How can a small helical protein grip a surface made mostly of loops, where nonpolar valine and proline side chains lie among exposed backbone groups and positively charged arginines? That is the problem this site on the terminase small subunit from Rhizobiaceae poses for a 65-residue minibinder. All structures and outcomes here are computed, and none has been measured in a laboratory.

Target sequence: MPANPERTGGVQSSFLRDDDLARGRDGDRKVPVPMIGSEIIHIESACWYADVCDKTIREWAKLDGIGRQAGKSATLKVSLPALLMKVDGQLETLERLRSGDRDHPSVEFYLRRAIRLQEEARVGAERRRLESVRAEMRLKTST

Starting binder: MSESERLYYRMLNLLRNAEPGEVYDIFEENYDEIEEILDDEYWDAVYDVYQEALIKAYAALAAAQ

Predicted structure:
Amino acid sequence: MPANPERTGGVQSSFLRDDDLARGRDGDRKVPVPMIGSEIIHIESACWYADVCDKTIREWAKLDGIGRQAGKSATLKVSLPALLMKVDGQLETLERLRSGDRDHPSVEFYLRRAIRLQEEARVGAERRRLESVRAEMRLKTST
Amino acid sequence: MSESERLYYRMLNLLRNAEPGEVYDIFEENYDEIEEILDDEYWDAVYDVYQEALIKAYAALAAAQ
């Protein structure tokens, strides 16, 4: 017997189409989206991009398939494009990605946005590194 | 042979022989078992095979339209 729905209030709801809104039920776990290596981010970056805590990211990975983990102790791999789709509530686009569609314009928008965000993060980190080097050199030359 | 290793070879066989329209369903039908049983290295290997097959399957099905 499957367990009772744990996350509902236990009230049957004539207001809802149960099948469409079965959040948190085990039958709603979605397989992880395909993700190319350059799209993979880890939990810390995911929390930063989505502005949510690590518990939320782990829940989204489990239920919405925006990430994958090869075992309980393995590193959680998150798809940045899928994360952005989830944050924006673009769930139809997320389903397209899950099904292997990387060509639809809505999917391509998020694939390109993810690349741009990671490039901006890389450039910003390099700028901060150079500022640190310059500040250190000024300190040395001023003594 | 371990239960994890047996599942690994079964999944590779199923995915390698899948028709394009079957790839997603094969993986989805076995996903709970894959999550519970496969050791980390086998899990990653099966997922990589699935992912490549899925993307190729989508492209093949789209081209047939």

At the start, the binder's second helix lies against target Val31, and its third runs from target Ala70 past Pro34 to Asp101. Each round makes substitutions in the working design, the best binder so far, and is judged against it.

Round 1. What happens with Tyr47Phe and Leu54Phe, both in helix 3?

Result: Predicted binding is much weaker. Tyr47 hydrogen bonds to the backbone of target Pro32 and Val33, while Leu54 rests against target Pro34, Ser99 and Gly100. Phenylalanine removes a hydroxyl at one position and adds bulk at the other. The variant cannot be placed reliably on the target, and either change could be responsible.

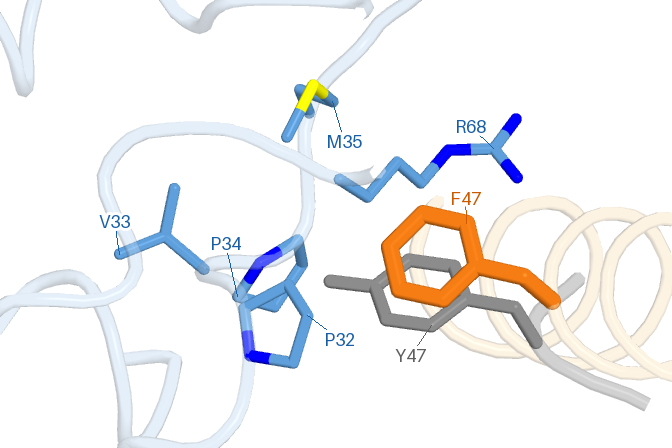
Tyr47Phe beside target Pro32, Val33 and Arg68, with the old side chain gray, the new one orange and target residues blue. Here and below, any dashes link polar atoms that lie close in one sampled model; the text follows the consensus of the predictions, so the two can differ.

Round 2. How does Trp43Tyr, early in helix 3, fare?

Result: It is expected to hurt badly. Tryptophan lies against target Arg68 and Ala70, and tyrosine yields no dependable bound structure. The smaller ring may cover that patch too poorly in the present setting.

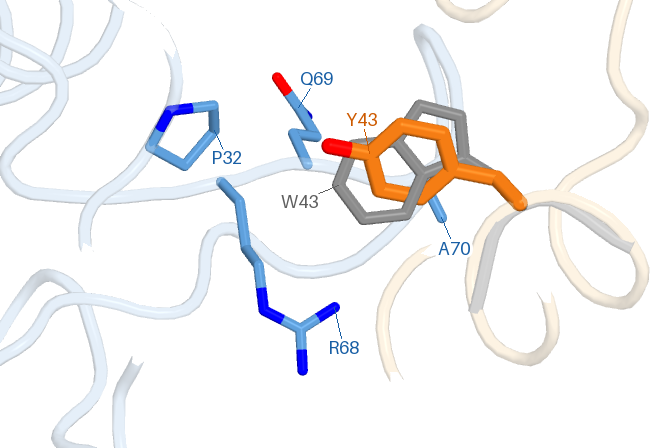
Trp43Tyr, laid onto the earlier pose, near target Arg68 and Ala70.

Round 3. What do Tyr24Phe and Glu28Val do in helix 2?

Result: Predicted binding is about the same, so neither is kept. The ring at 24 stays on target Arg98 but trades Val31 for Arg17 and Ala22. Valine at 28 touches target Val31 as glutamate does, and binder Asp32 comes near the like charge of target Asp26. These shifts may be minor or may cancel.

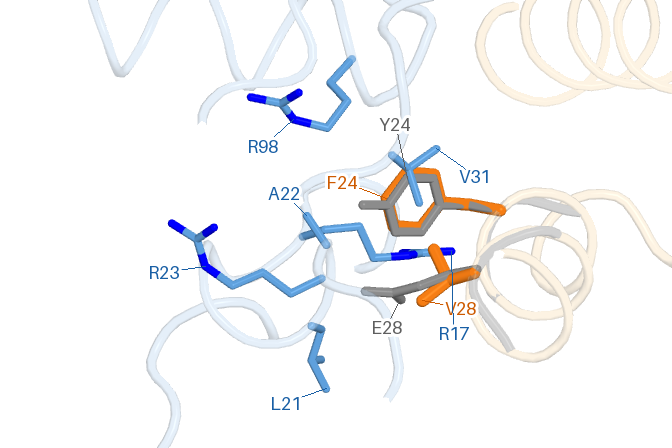
Tyr24Phe and Glu28Val near target Arg17, Ala22, Val31 and Arg98, with the old binder laid onto the new pose.

Round 4. And Glu28Ala alone?

Result: No real change is predicted, and the working design stands. Alanine only grazes target Val31, which suggests that glutamate's fuller contact there contributes little.

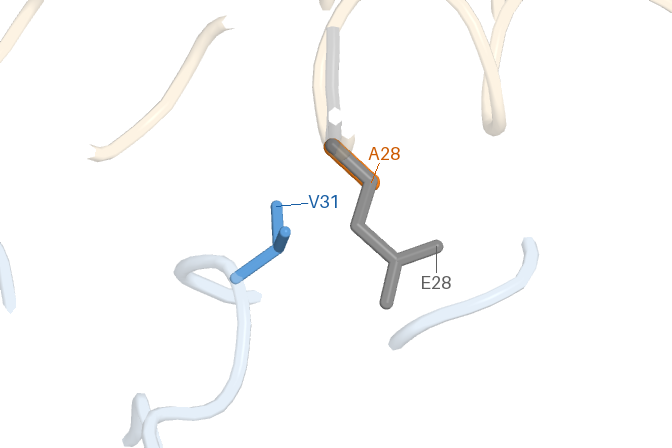
Glu28Ala beside target Val31.

Round 5. What follows from Asp32Trp in helix 2 with Asp40Leu, Asp44Trp and Tyr47Trp in helix 3?

Result: Modelled binding is far weaker. The set removes the charges behind Asp32's salt bridge to target Arg29 and Asp44's to target Arg68 and Lys77, along with the Tyr47 hydroxyl. Trading acids for bulky groups plausibly suits this basic surface poorly, but no trustworthy complex emerges to confirm it.

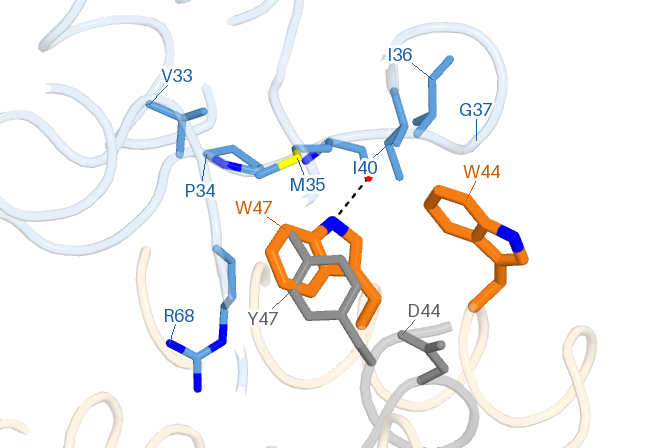
Tyr47Trp and Asp44Trp with target Val33, Pro34, Met35 and Arg68.

Round 6. How does Tyr31Leu in helix 2 combine with Ile55Leu in helix 3?

Result: The pair is expected to hurt greatly. Tyr31 covers target Val31 and Pro32, and Ile55 meets target Arg102. Aromatic rings stack well on proline, so losing one could be costly, though the new contacts are uncertain and this round cannot separate the substitutions.

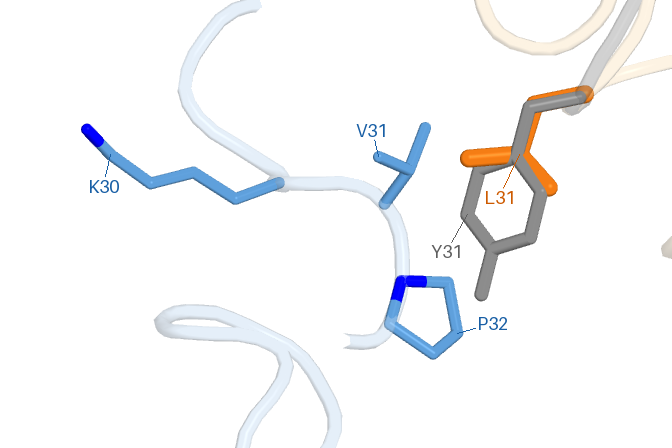
Tyr31Leu, laid onto the earlier pose, beside target Val31 and Pro32.

Round 7. What is the effect of Tyr50Leu in helix 3?

Result: Predicted binding weakens sharply, and the binder's placement becomes uncertain. Tyr50 only brushes target Val31 and Arg98, so its contacts do not explain the loss. It may support neighboring binder side chains.

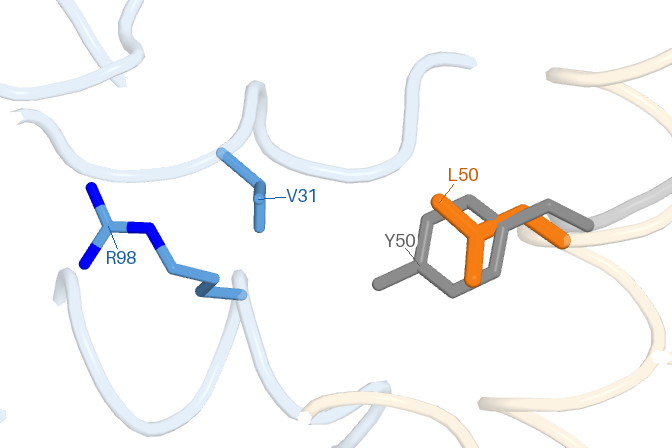
Tyr50Leu near target Val31 and Arg98.

Round 8. What about Asp40Ser, at the start of helix 3?

Result: Expected binding holds level, and the substitution is not adopted. Serine sits against target Ala70 just as aspartate does, so the charge seems dispensable here.

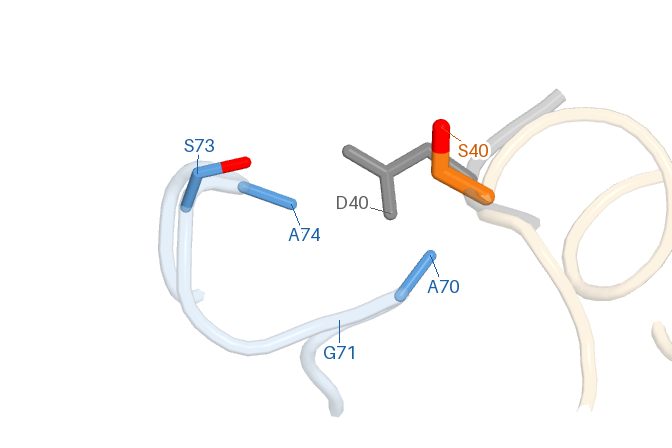
Asp40Ser beside target Ala70, Ser73 and Ala74.

Round 9. Where do Phe27Trp in helix 2 and Tyr47Thr, Gln51Glu and Tyr58Gln in helix 3 lead?

Result: Predicted binding is weaker. In the working design, Phe27 touches target Val31, Gln51 hydrogen bonds to the backbone of target Met35, and Tyr58 bonds to target Asp101. Glutamate lacks glutamine's hydrogen bond donor, and threonine lacks the reach of Tyr47. Either could matter, but the variant's contacts are unresolved.

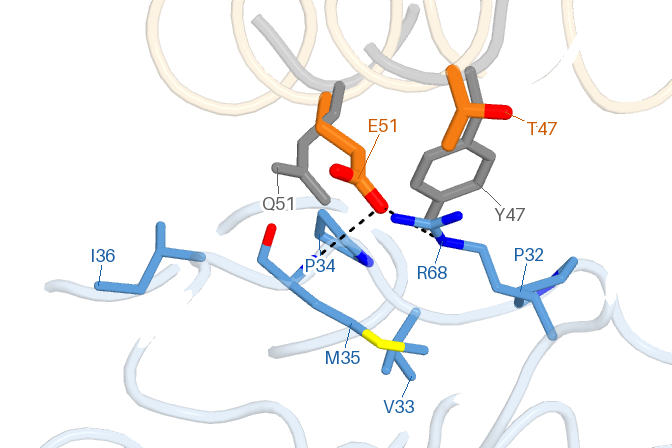
Gln51Glu and Tyr47Thr near target Pro32, Pro34 and Met35.

Round 10. What comes of Asp39Pro, in the loop before helix 3, with Asp40Gln, Tyr47Arg and Tyr58Phe?

Result: Together they are expected to hurt severely. Asp39 has no lasting target contact, though proline could reshape its loop. Arginine at 47 would bring positive charge near target Arg68, and phenylalanine at 58 cannot hydrogen bond to target Asp101. Without a reliable complex, these remain possibilities.

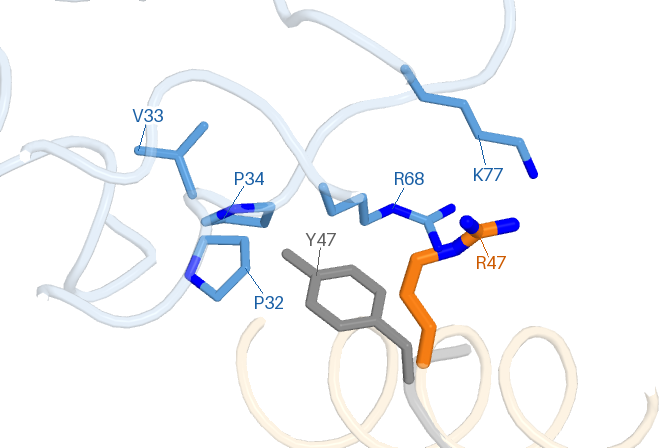
Tyr47Arg, laid onto the earlier pose, near target Pro32, Arg68 and Lys77.

Round 11. What does Asp44Trp do by itself?

Result: Computed binding is much weaker, with no settled arrangement on the target. Aspartate pairs with target Arg68 and Lys77, which a large neutral ring cannot do. Lost attraction, crowding or both are likely causes, and this substitution could have sufficed for the loss in round 5.

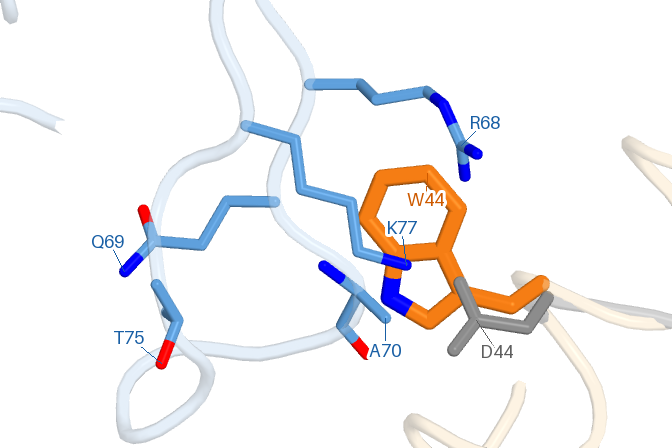
Asp44Trp, laid onto the earlier pose, beside target Arg68 and Lys77.

Round 12. How do Glu35Arg in helix 2 and Leu54Val in helix 3 fare?

Result: They leave predicted binding essentially unchanged and are not retained. Glu35 has no steady partner, whereas arginine lies against target Arg29 despite their like charges. Valine at 54 keeps target Pro34 but loses Ser99 and Gly100. Binder Ile55 now reaches that proline too, perhaps compensating.

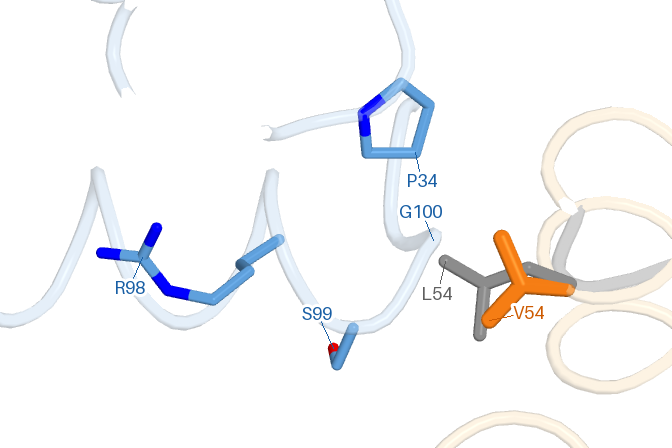
Leu54Val near target Pro34, Ser99 and Gly100, with the old binder laid onto the new pose.

Round 13. What if Asp40Ser is joined by Tyr50Gln?

Result: Predicted binding is far weaker, and no credible bound structure appears. Asp40Ser alone is neutral, so suspicion falls on Tyr50Gln. Nonpolar and polar replacements at 50 now both accompany large losses, suggesting a role for tyrosine beyond its faint target contacts.

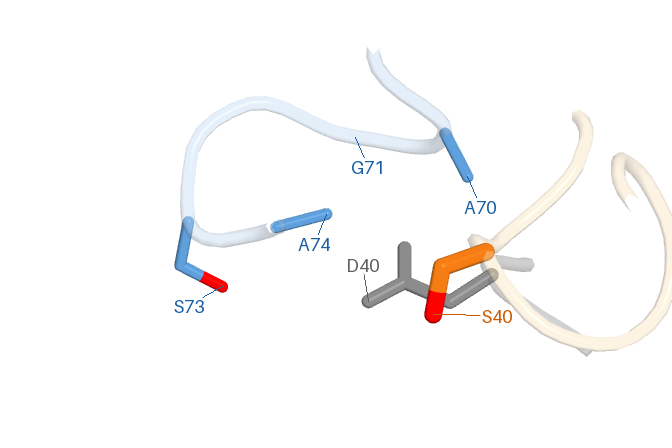
Asp40Ser, laid onto the earlier pose, near target Ala70 and Ser73.

Round 14. What does Ile55Leu do by itself?

Result: Predicted binding is much stronger, and this variant becomes the working design. Isoleucine contacts target Arg102, whereas leucine settles against target Pro34 and Gly100. Moving the branch one carbon outward may fit these loops better, and leucine also generally favors helices. The loss in round 6 now points toward Tyr31Leu.

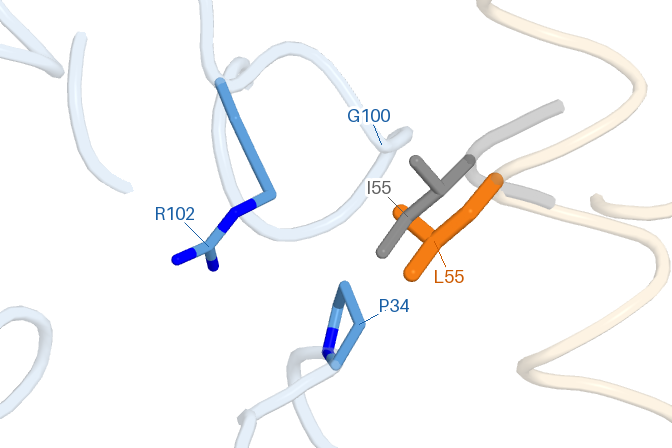
Ile55Leu among target Pro34, Gly100 and Arg102.

Round 15. With Leu55 in place, what do Asp40Leu and Leu54Met bring?

Result: They are expected to hurt a great deal. In this working design, Asp40 touches target Ala70 and hydrogen bonds to target Ser73, a bond leucine cannot make. The longer methionine may fit less well than Leu54 against target Pro34, Ser99 and Gly100. The variant's position is too uncertain to tell.

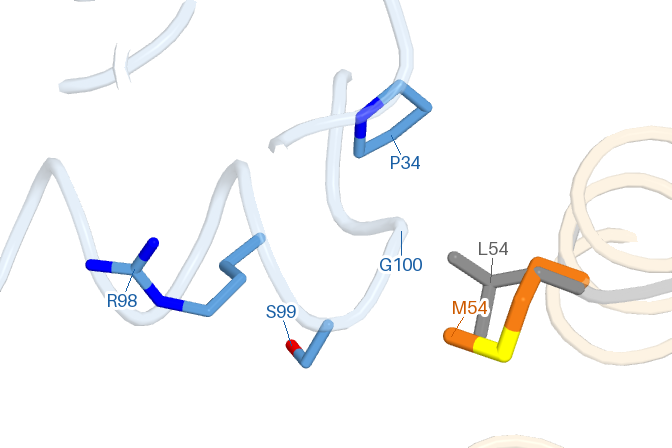
Leu54Met, laid onto the earlier pose, near target Pro34, Ser99 and Gly100.

Round 16. What happens with Asp32Gln and Tyr58Arg?

Result: The pair is expected to help, and both enter the working design. Arg58 still lies on target Gly100 and Asp101, but its hydrogen bonding moves from Asp101 to the backbone and side chain of target Ser99. Gln32 gives up the salt bridge to target Arg29 and merely skims target Gly27. Binder Glu35 takes over that bridge, possibly offsetting the loss. Tyr24 also gains contact with target Ser99, while Leu55 loses target Gly100. Neither substitution can be credited alone.

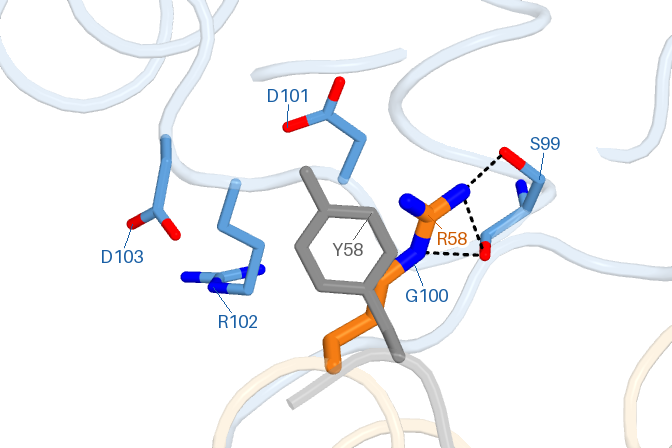
Tyr58Arg beside target Ser99, Gly100 and Asp101.

Round 17. What about Phe27Val, Tyr31Asp, Glu35Gln and Asp40Ile together?

Result: Modelled binding weakens steeply, and the set is dropped. It strips two rings from target Val31, puts an acid by that nonpolar patch, and removes the charge pairing with target Arg29. Any of these might contribute, and the new contacts cannot be read with confidence.

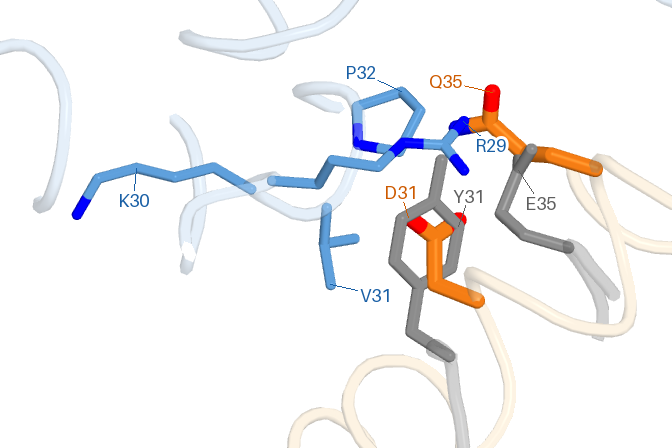
Tyr31Asp and Glu35Gln near target Arg29, Val31 and Pro32.

Round 18. How do Trp43Tyr and Tyr47Phe fare alongside the reversions Gln32Asp and Arg58Tyr?

Result: Predicted binding is stronger, and all four are kept. Tyr43 adds target Gln69 to its contacts with Arg68 and Ala70. Phe47 loses the backbone hydrogen bonds but stays against target Pro32 and Arg68. Asp32 again pairs with target Arg29, and Tyr58 bonds to target Asp101 in place of Ser99. Elsewhere, Asp44 regains its bridge to target Lys77 and Leu55 gains target Gly100 and Arg102, while Tyr24 leaves target Ser99 and Tyr50 leaves target Val31.

Trp43Tyr is expected to hurt alone in round 2, as is the pair containing Tyr47Phe in round 1. The contacts do not explain the reversal. These positions are one helical turn apart, so their rings may fit differently when changed together, or Leu55 may make the changes tolerable.

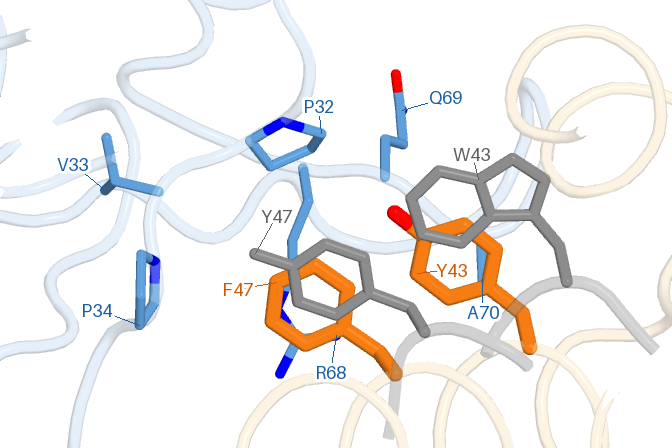
Tyr47Phe and Trp43Tyr beside target Pro32, Arg68, Gln69 and Ala70.

This variant ranks best overall. It differs from the start by Trp43Tyr, Tyr47Phe and Ile55Leu, and its predicted binding is far stronger, with a confidently modelled interface.

Final binder: MSESERLYYRMLNLLRNAEPGEVYDIFEENYDEIEEILDDEYYDAVFDVYQEALLKAYAALAAAQ

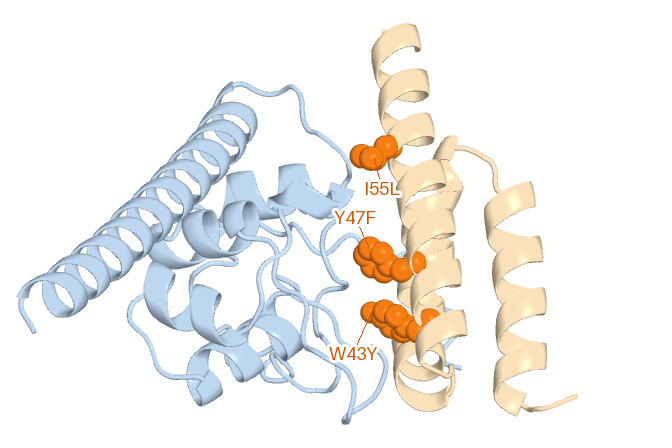
The final complex, with the target pale blue, the binder pale orange and side chains that differ from the start as orange spheres.

What, then, does this target want? The predictions favor nonpolar cover for its loops and acids facing its basic residues. On the binder, that means aromatic rings at 24, 27 and 31 around target Val31, and leucines at 54 and 55 by target Gly100. Leu55 is the only gain traced to a single substitution. Asp44 pairs with target Arg68 and Lys77, and an acid at 32, 35 or both serves target Arg29. Gln51 bonds to the backbone of target Met35, and position 58 accommodates tyrosine or arginine, each able to pack and hydrogen bond.

The predictions also favor rings at binder positions 43 and 47 against target Arg68, with the best choice depending on the surrounding sequence, and they favor keeping Tyr50. Position 28 tolerates alanine or valine, and 40 tolerates serine. They argue against tryptophan at 44 and, less directly because other substitutions came along, against nonaromatic residues at 31 or 47 and larger ones at 54.